# Reading side-chain swaps in a nanobody

The target is a class I adenylate-forming enzyme family protein from Actinomycetes, possibly just one domain of it.

Target sequence: MGRFDEDGYLYVVDRMKDLIIRGGFNVFPRDVEDALLEHDAVAAAAVVGVPDEKSGEEVVAVVALHPGASAGGEDLVAFAQDRLARYKYPREVRIVEAIPLTSVGKTDRKAVRALVRG

Starting nanobody, numbered sequentially rather than by an antibody scheme: QVQLQESGGGLVQAGGSLRLSCAASGRTDSLLNVGWFRQAPGKEREFVAAVILIVDRTYNADSVKGRFTISRDNAKNTVSLQMNSLKPEDTAVYYCAATSGDGFIEETIDYWGQGTQVTVSS

Co-folded model of the target and the binder:
Amino acid sequence: MGRFDEDGYLYVVDRMKDLIIRGGFNVFPRDVEDALLEHDAVAAAAVVGVPDEKSGEEVVAVVALHPGASAGGEDLVAFAQDRLARYKYPREVRIVEAIPLTSVGKTDRKAVRALVRG
Amino acid sequence: QVQLQESGGGLVQAGGSLRLSCAASGRTDSLLNVGWFRQAPGKEREFVAAVILIVDRTYNADSVKGRFTISRDNAKNTVSLQMNSLKPEDTAVYYCAATSGDGFIEETIDYWGQGTQVTVSS
Repeated sequence: MGRFDEDGYLYVVDRMKDLIIRGGFNVFPRDVEDALLEHDAVAAAAVVGVPDEKSGEEVVAVVALHPGASAGGEDLVAFAQDRLARYKYPREVRIVEAIPLTSVGKTDRKAVRALVRG
Repeated sequence: QVQLQESGGGLVQAGGSLRLSCAASGRTDSLLNVGWFRQAPGKEREFVAAVILIVDRTYNADSVKGRFTISRDNAKNTVSLQMNSLKPEDTAVYYCAATSGDGFIEETIDYWGQGTQVTVSS
């Protein structure tokens, strides 16, 4: 967590709106996304919480691969599991052609949640 | 350093209501979650409800969903628990708790209040 000025405060508020509560743990999507982006095949990642009977919410990721790259969802789960605390890693990674974006080019997490549920 | 002080506990008949308050003081600007645990005699302390302070997002244990409402009082730097439709099994010491880190789980709580007794008579 860096130093806060007015812009830093707004950044923290924005991150808190995306916070996933998994079994009582605070999971920030950016931390999980950054871990997935360390994989050679991963071009983009978006992480969201979805309702889960056991944990309240569960961590799920969607990933777009680099052109010509090959990776499976289960391999990416294992990759993240090796790099993240047990409560943070996504229990599912779905490979998609493109991450949904808002009109201003940011990750559209509402659309990502809808995609994962459907 | 953060200090938490609960108030509002007491004796109430089943079906009744109580409102608990938790006043936070000290360096509260780093807190992420504030909320409530409870401990009945002979049982482990269990999660009741929490709020994510900056975005005012709340979540509850299934056992109290629909009956208890956690809210933040902006004017007083307090977090309150409105407890409605109380049952004898809600009898417990209620603890205000706060964390700046990994989650709102007993093991990750940074600050605890002293607790306030709630007793629900049949």

All structures and effects on binding here are computed, not measured.

## F104Q

The binder's Phe104, in CDR3, makes a backbone-to-backbone hydrogen bond with the target's Gly24. Might the F104Q variant be expected to bind more poorly?

Prediction: Yes, far more poorly, with no reliable pose. Glutamine has the same backbone groups, so that bond does not explain the loss. Perhaps the ring supports the loop's shape.

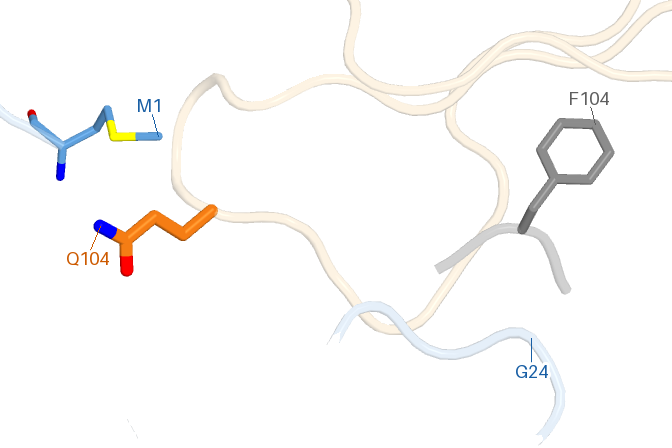
F104Q overlaid on the earlier pose near target Met1 and Gly24, with the old side chain gray, the new orange and the target blue. Dashes in these pictures mark polar contacts in a single prediction; the description keeps to bonds found in a majority of the models.

## L32I/I52L/R57K/I105L

The binder's Leu32 touches target Met16, Ile52 touches Leu19 and Ile21, and Ile105 touches Gly24 and Phe25. Its Arg57 bonds to the target's Leu19 backbone and forms a salt bridge with Glu57. Is this variant affinity-enhancing, affinity-reducing or affinity-neutral?

Prediction: Strongly affinity-reducing. Every swap is conservative, yet docking becomes uncertain, suggesting that shape matters as well as chemical class.

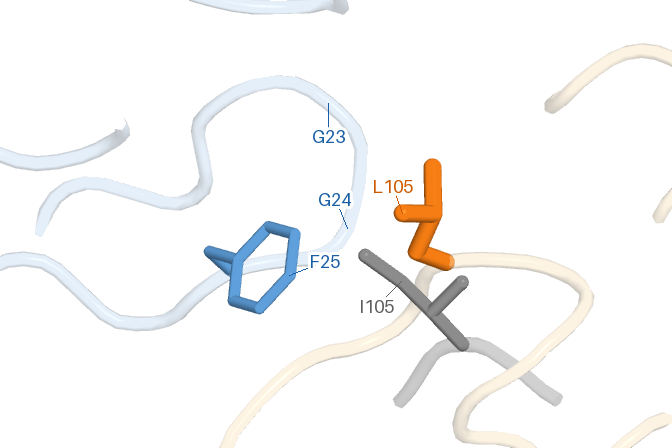
I105L beside target Gly23, Gly24 and Phe25.

## V55A/D102E/G103K/I105L

The binder's Val55 rests on target Met16 and Lys17, while Asp102 hydrogen-bonds to Asn26 and Tyr87. Its Gly103 and Ile105 lie by target Gly24 and Phe25. Would you keep this variant or drop it?

Prediction: Drop it; binding suffers badly. A lysine may crowd the space that glycine left open, though any swap could contribute.

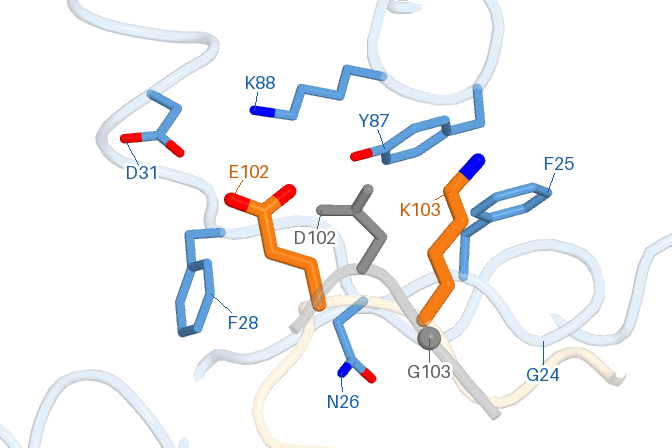
D102E/G103K overlaid on the earlier pose, near target Asn26 and Tyr87.

## R57W/Y59R/D102E/I105M

These swaps replace the binder's salt-bridging Arg57, its Tyr59 against target Ile21, and CDR3's contacting Asp102 and Ile105. Does this variant show enhanced affinity over the baseline, the best design so far?

Prediction: No, greatly diminished. Tryptophan cannot form the salt bridge, one plausible reason why no convincing complex emerges.

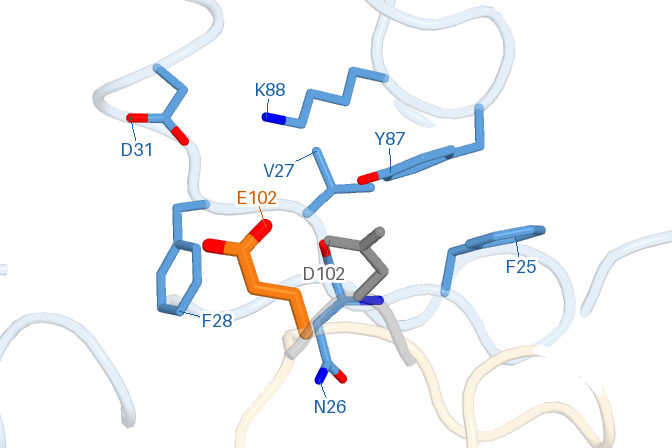
D102E overlaid on the earlier pose, near target Asn26 and Tyr87.

## I54L/Y59K/D102S/T108F

The binder's Ile54, Tyr59 and Asp102 meet target Val13, Ile21 and Tyr87, respectively, and Thr108 grazes Phe25. Might this variant be expected to bind more poorly?

Prediction: Yes, much more poorly. Lysine and serine may cover Ile21 and Tyr87 less well than the residues they replace.

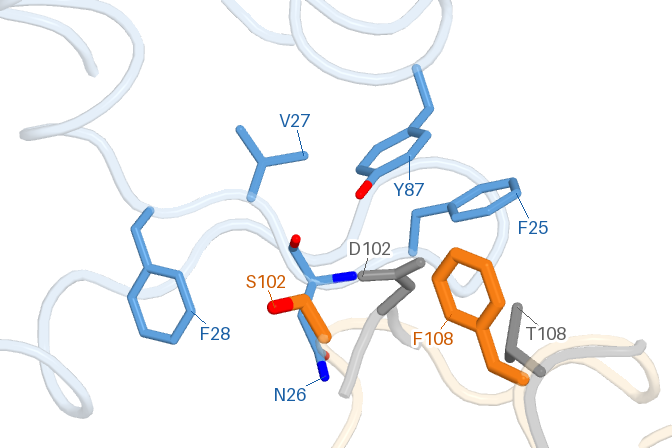
D102S/T108F overlaid on the earlier pose, near target Phe25 and Tyr87.

## L32I

The binder's Leu32, in CDR1, leans against Met16 in a target helix. How would you categorise L32I: enhancing, reducing or neutral for affinity?

Prediction: Strongly affinity-enhancing, and this becomes the baseline. Ile32 still touches Met16, so that contact alone does not explain the gain. Branching nearer the backbone may improve the fit or steady the loop. The earlier loss with L32I/I52L/R57K/I105L therefore probably arose from the accompanying swaps.

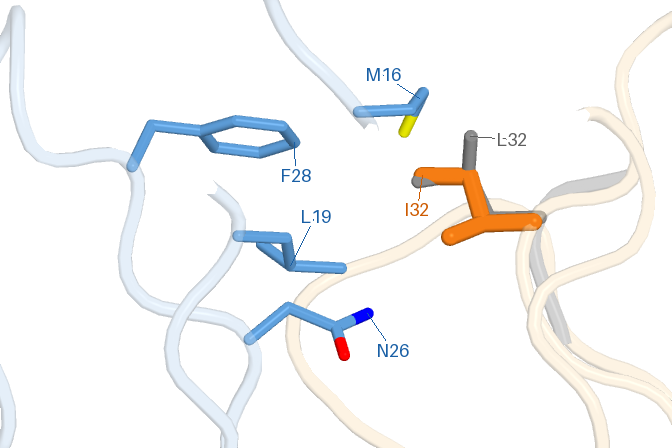
L32I beside target Met16, Leu19, Asn26 and Phe28.

## I32T/D102L/G103R/I105Y

The binder's new Ile32 contacts target Met16, while Asp102, Gly103 and Ile105 line the target's Gly24–Asn26 stretch. Would you keep this variant or drop it?

Prediction: Drop it; binding falls sharply. Threonine offers Met16 less nonpolar surface, and leucine cannot hydrogen-bond through its side chain. Either might matter.

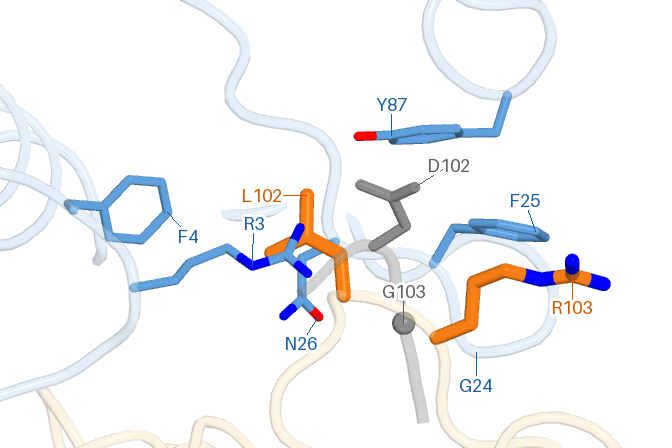
D102L/G103R near target Gly24, Phe25, Asn26 and Tyr87.

## I32Y/Y59S/G103T/F104Y

The binder's Ile32 and Tyr59 cover target Met16 and Ile21, with Gly103 and Phe104 next to Gly24. Does this variant show enhanced affinity over the baseline?

Prediction: No, severely diminished. Tyrosine may be too bulky beside Met16, or serine too small to cover Ile21.

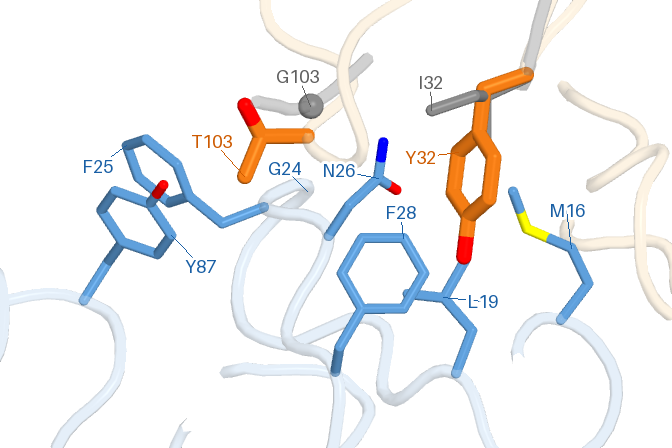
I32Y/G103T overlaid on the earlier pose, near target Met16 and Asn26.

## R57H

The binder's Arg57, in CDR2, reaches both the target's Leu19 backbone and its Glu57. Might the R57H variant be expected to bind more poorly?

Prediction: Yes, far more poorly; this swap alone leaves the pose unresolved. Histidine is shorter and usually uncharged, so it probably cannot serve both partners.

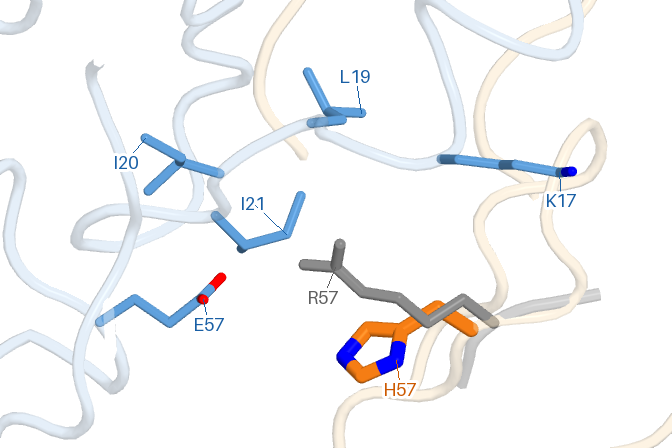
R57H overlaid on the earlier pose, near target Leu19 and Glu57.

## I52R/R57E/D102Y/G103S

In this baseline, the binder's Ile52 touches target Met16, Leu19 and Ile21. Its Arg57 pairs with target Glu57, and Asp102 and Gly103 adjoin Asn26. Is this variant affinity-enhancing, affinity-reducing or affinity-neutral?

Prediction: Heavily affinity-reducing. Likely liabilities include a charge in the nonpolar patch and an acid facing the target's acid.

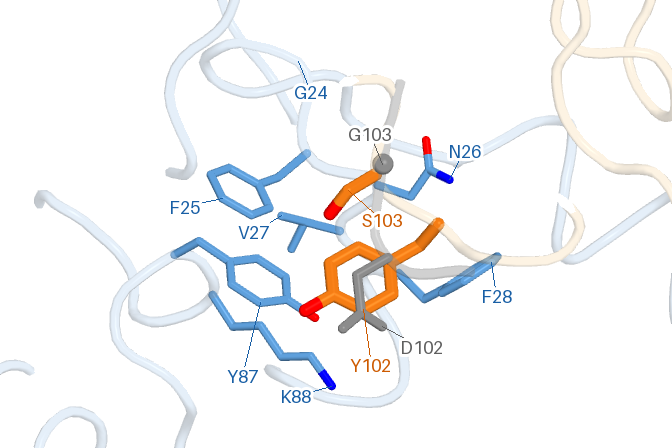
D102Y/G103S overlaid on the earlier pose, near target Asn26 and Tyr87.

## S30F/V55I/R57V/Y59Q

The binder's Ser30 has no steady partner, whereas Val55, Arg57 and Tyr59 engage target Lys17, Glu57 and Ile21, respectively. Keep this variant or drop it?

Prediction: Drop it; binding is much weaker. Valine lacks arginine's reach and charge, which could suffice, judging from R57H.

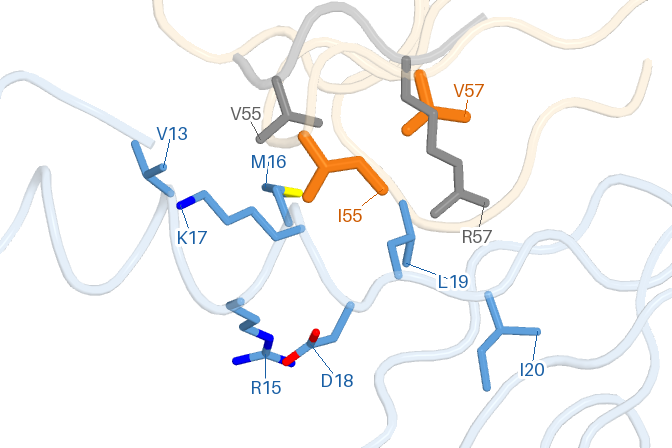
V55I/R57V overlaid on the earlier pose, near target Met16, Lys17 and Leu19.

## D29G/S30F/I32K/I54S

The binder's Asp29 touches target Gly2, Ile32 touches Met16, and Ile54 touches Val12 and Val13. Ser30 makes no lasting contact. Does this variant improve on the baseline's affinity?

Prediction: No, affinity is greatly diminished. Charged lysine seems a poor partner for Met16, although its effect is not isolated.

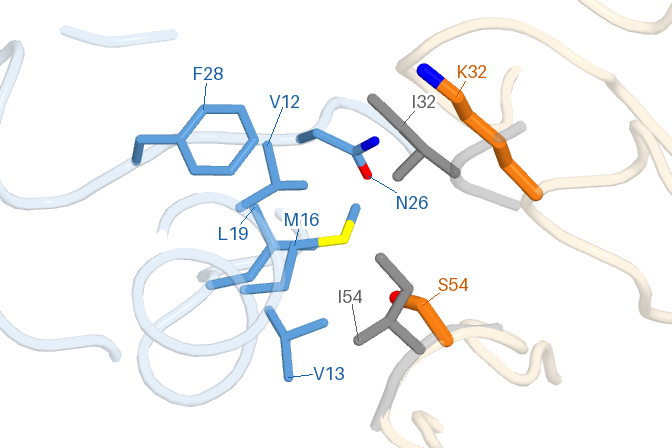
I54S/I32K near target Val12, Val13 and Met16.

## N33Q/I52Y/R57K/F104W

The binder's Asn33 and Phe104 hydrogen-bond to target Asn26 and Gly24, while Ile52 and Arg57 both meet Leu19. Might this variant be expected to bind more poorly?

Prediction: Yes, by a wide margin. The larger rings may not fit, and lysine keeps arginine's charge without its broad hydrogen-bonding group.

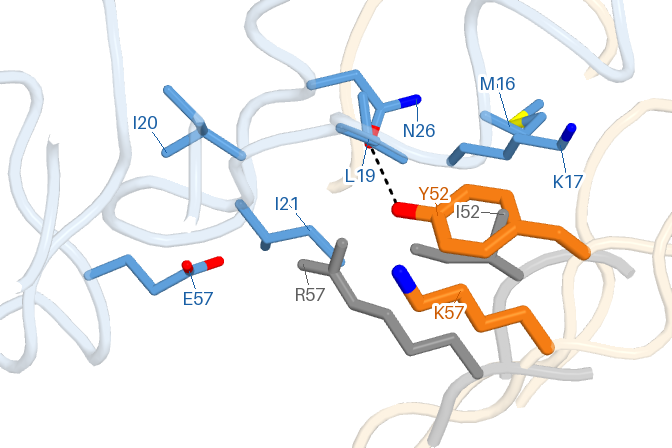
I52Y/R57K near target Leu19, Ile21 and Glu57.

## S30V/I52R/V55N/G101S

The binder's Ile52 and Val55 flank target Met16, Gly101 bonds through its backbone to Asn26, and Ser30 lacks a stable contact. Would you categorise this variant as enhancing, reducing or neutral?

Prediction: Strongly affinity-reducing. Arginine and asparagine bring polar groups to a largely greasy surface, which may explain the uncertain docking.

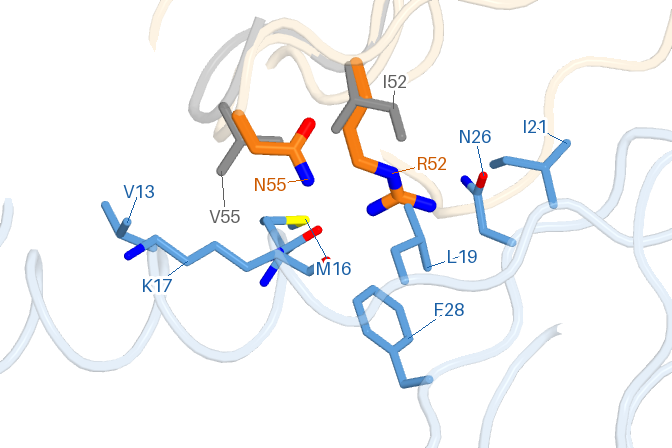
I52R/V55N overlaid on the earlier pose, near target Met16, Leu19 and Ile21.

## S30G/N33G/Y59M/G103D

The binder's Asn33 bonds to target Asn26, which Gly103 only brushes. Its Tyr59 covers target Ile21, and Ser30 has no regular partner. Would you keep this variant?

Prediction: Drop it; binding suffers greatly. Glycine removes the amide at position 33, and the added glycines may loosen CDR1.

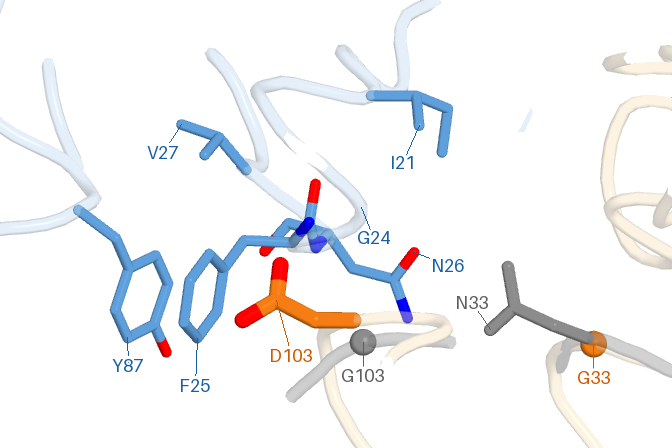
G103D/N33G overlaid on the earlier pose, near target Phe25 and Asn26.

## S30V/R57F/Y59M/D102T

Along with the unengaged Ser30, these swaps replace the binder's Arg57, Tyr59 and Asp102, partners of target Glu57, Ile21 and Tyr87. Is affinity enhanced over the baseline?

Prediction: No, sharply diminished. Phenylalanine's side chain can supply neither of arginine's polar links, a likely contributor.

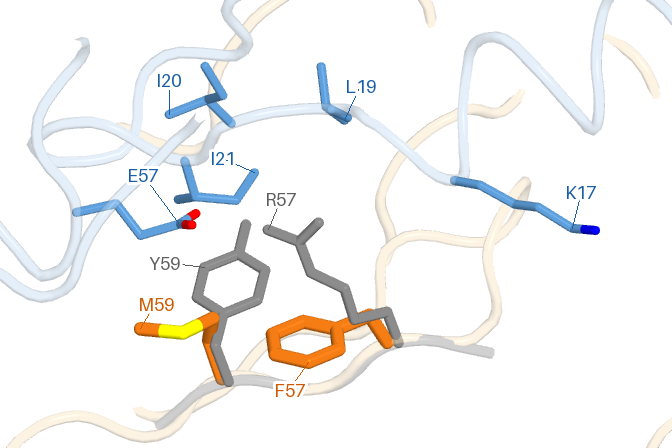
R57F/Y59M overlaid on the earlier pose, near target Leu19, Ile21 and Glu57.

## N33Q/I52V/I54T/D110T

The binder's Asn33 bonds to target Asn26, Ile52 spans Met16, Leu19 and Ile21, and Ile54 meets Val12 and Val13. Asp110 has no steady contact. Might this variant be expected to bind more poorly?

Prediction: No; it should bind better, and all its swaps enter the baseline. The binder's Gln33 keeps the bond to target Asn26, Val52 contacts only Leu19, and Thr54 touches Val13 and Met16. Thr110 stays unengaged, while Arg57 now also rests against target Ile21. Smaller branched side chains may let CDR2 settle more snugly, but no single swap can take the credit.

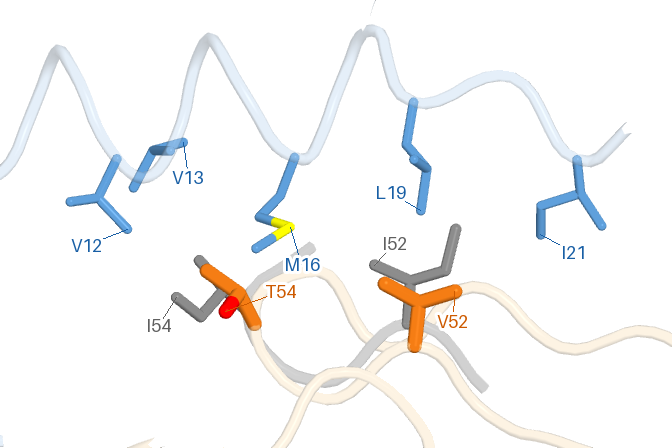
I54T/I52V near target Val13, Met16, Leu19 and Ile21.

## D29E/T54F/D102F/T108W

The binder's Thr54 contacts target Val13 and Met16, Asp102 holds Asn26 and Tyr87, and Thr108 skims Phe25. Asp29 now lacks a steady partner. Is this variant affinity-enhancing, affinity-reducing or affinity-neutral?

Prediction: Strongly affinity-reducing. The large rings may crowd the interface, and phenylalanine cannot replace aspartate's side-chain hydrogen bonding.

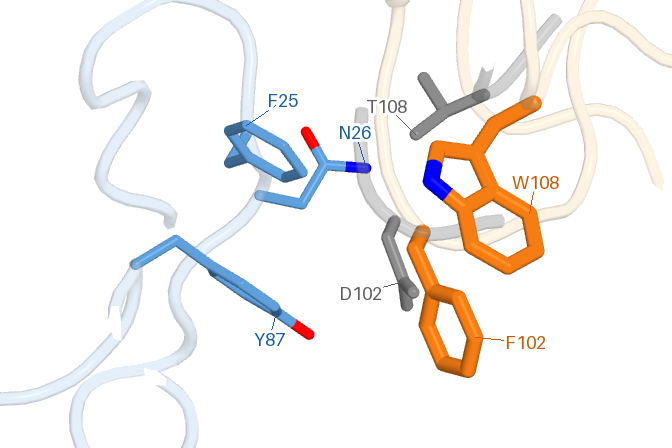
D102F/T108W near target Phe25, Asn26 and Tyr87.

## What this target wants

The best design carries L32I/N33Q/I52V/I54T/D110T. It has a confidently modelled interface and is predicted to bind far better than the start.

Final sequence: QVQLQESGGGLVQAGGSLRLSCAASGRTDSLIQVGWFRQAPGKEREFVAAVVLTVDRTYNADSVKGRFTISRDNAKNTVSLQMNSLKPEDTAVYYCAATSGDGFIEETITYWGQGTQVTVSS

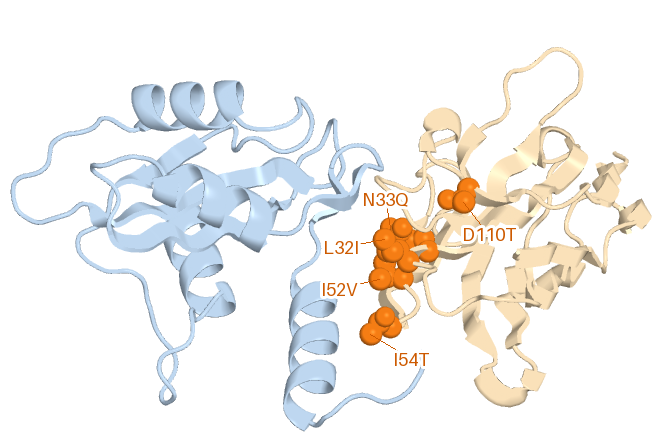
The final complex, target pale blue and binder pale orange, with side chains that differ from the start as orange spheres.

Against the target's Val13, Met16 and Leu19, the predictions favor compact, branched binder residues: Ile32, Val52, Thr54 and Val55. They favor a long, positive Arg57 to reach the target's Glu57 and Leu19 backbone, with aromatic Tyr59 covering Ile21.

Along the target's Gly24–Asn26 stretch, they favor an amide at binder position 33 and the original CDR3 run from Gly101 to Ile105. That run supplies backbone hydrogen bonds, Asp102 for target Tyr87, and nonpolar Ile105 for target Phe25.

The clearest things to avoid are R57H and F104Q, each predicted to be very costly alone. Charged or bulky residues at binder positions 32 and 52, and replacements of Tyr59, Asp102, Gly103 or Ile105, also look unfavorable, though they were tried only alongside other swaps.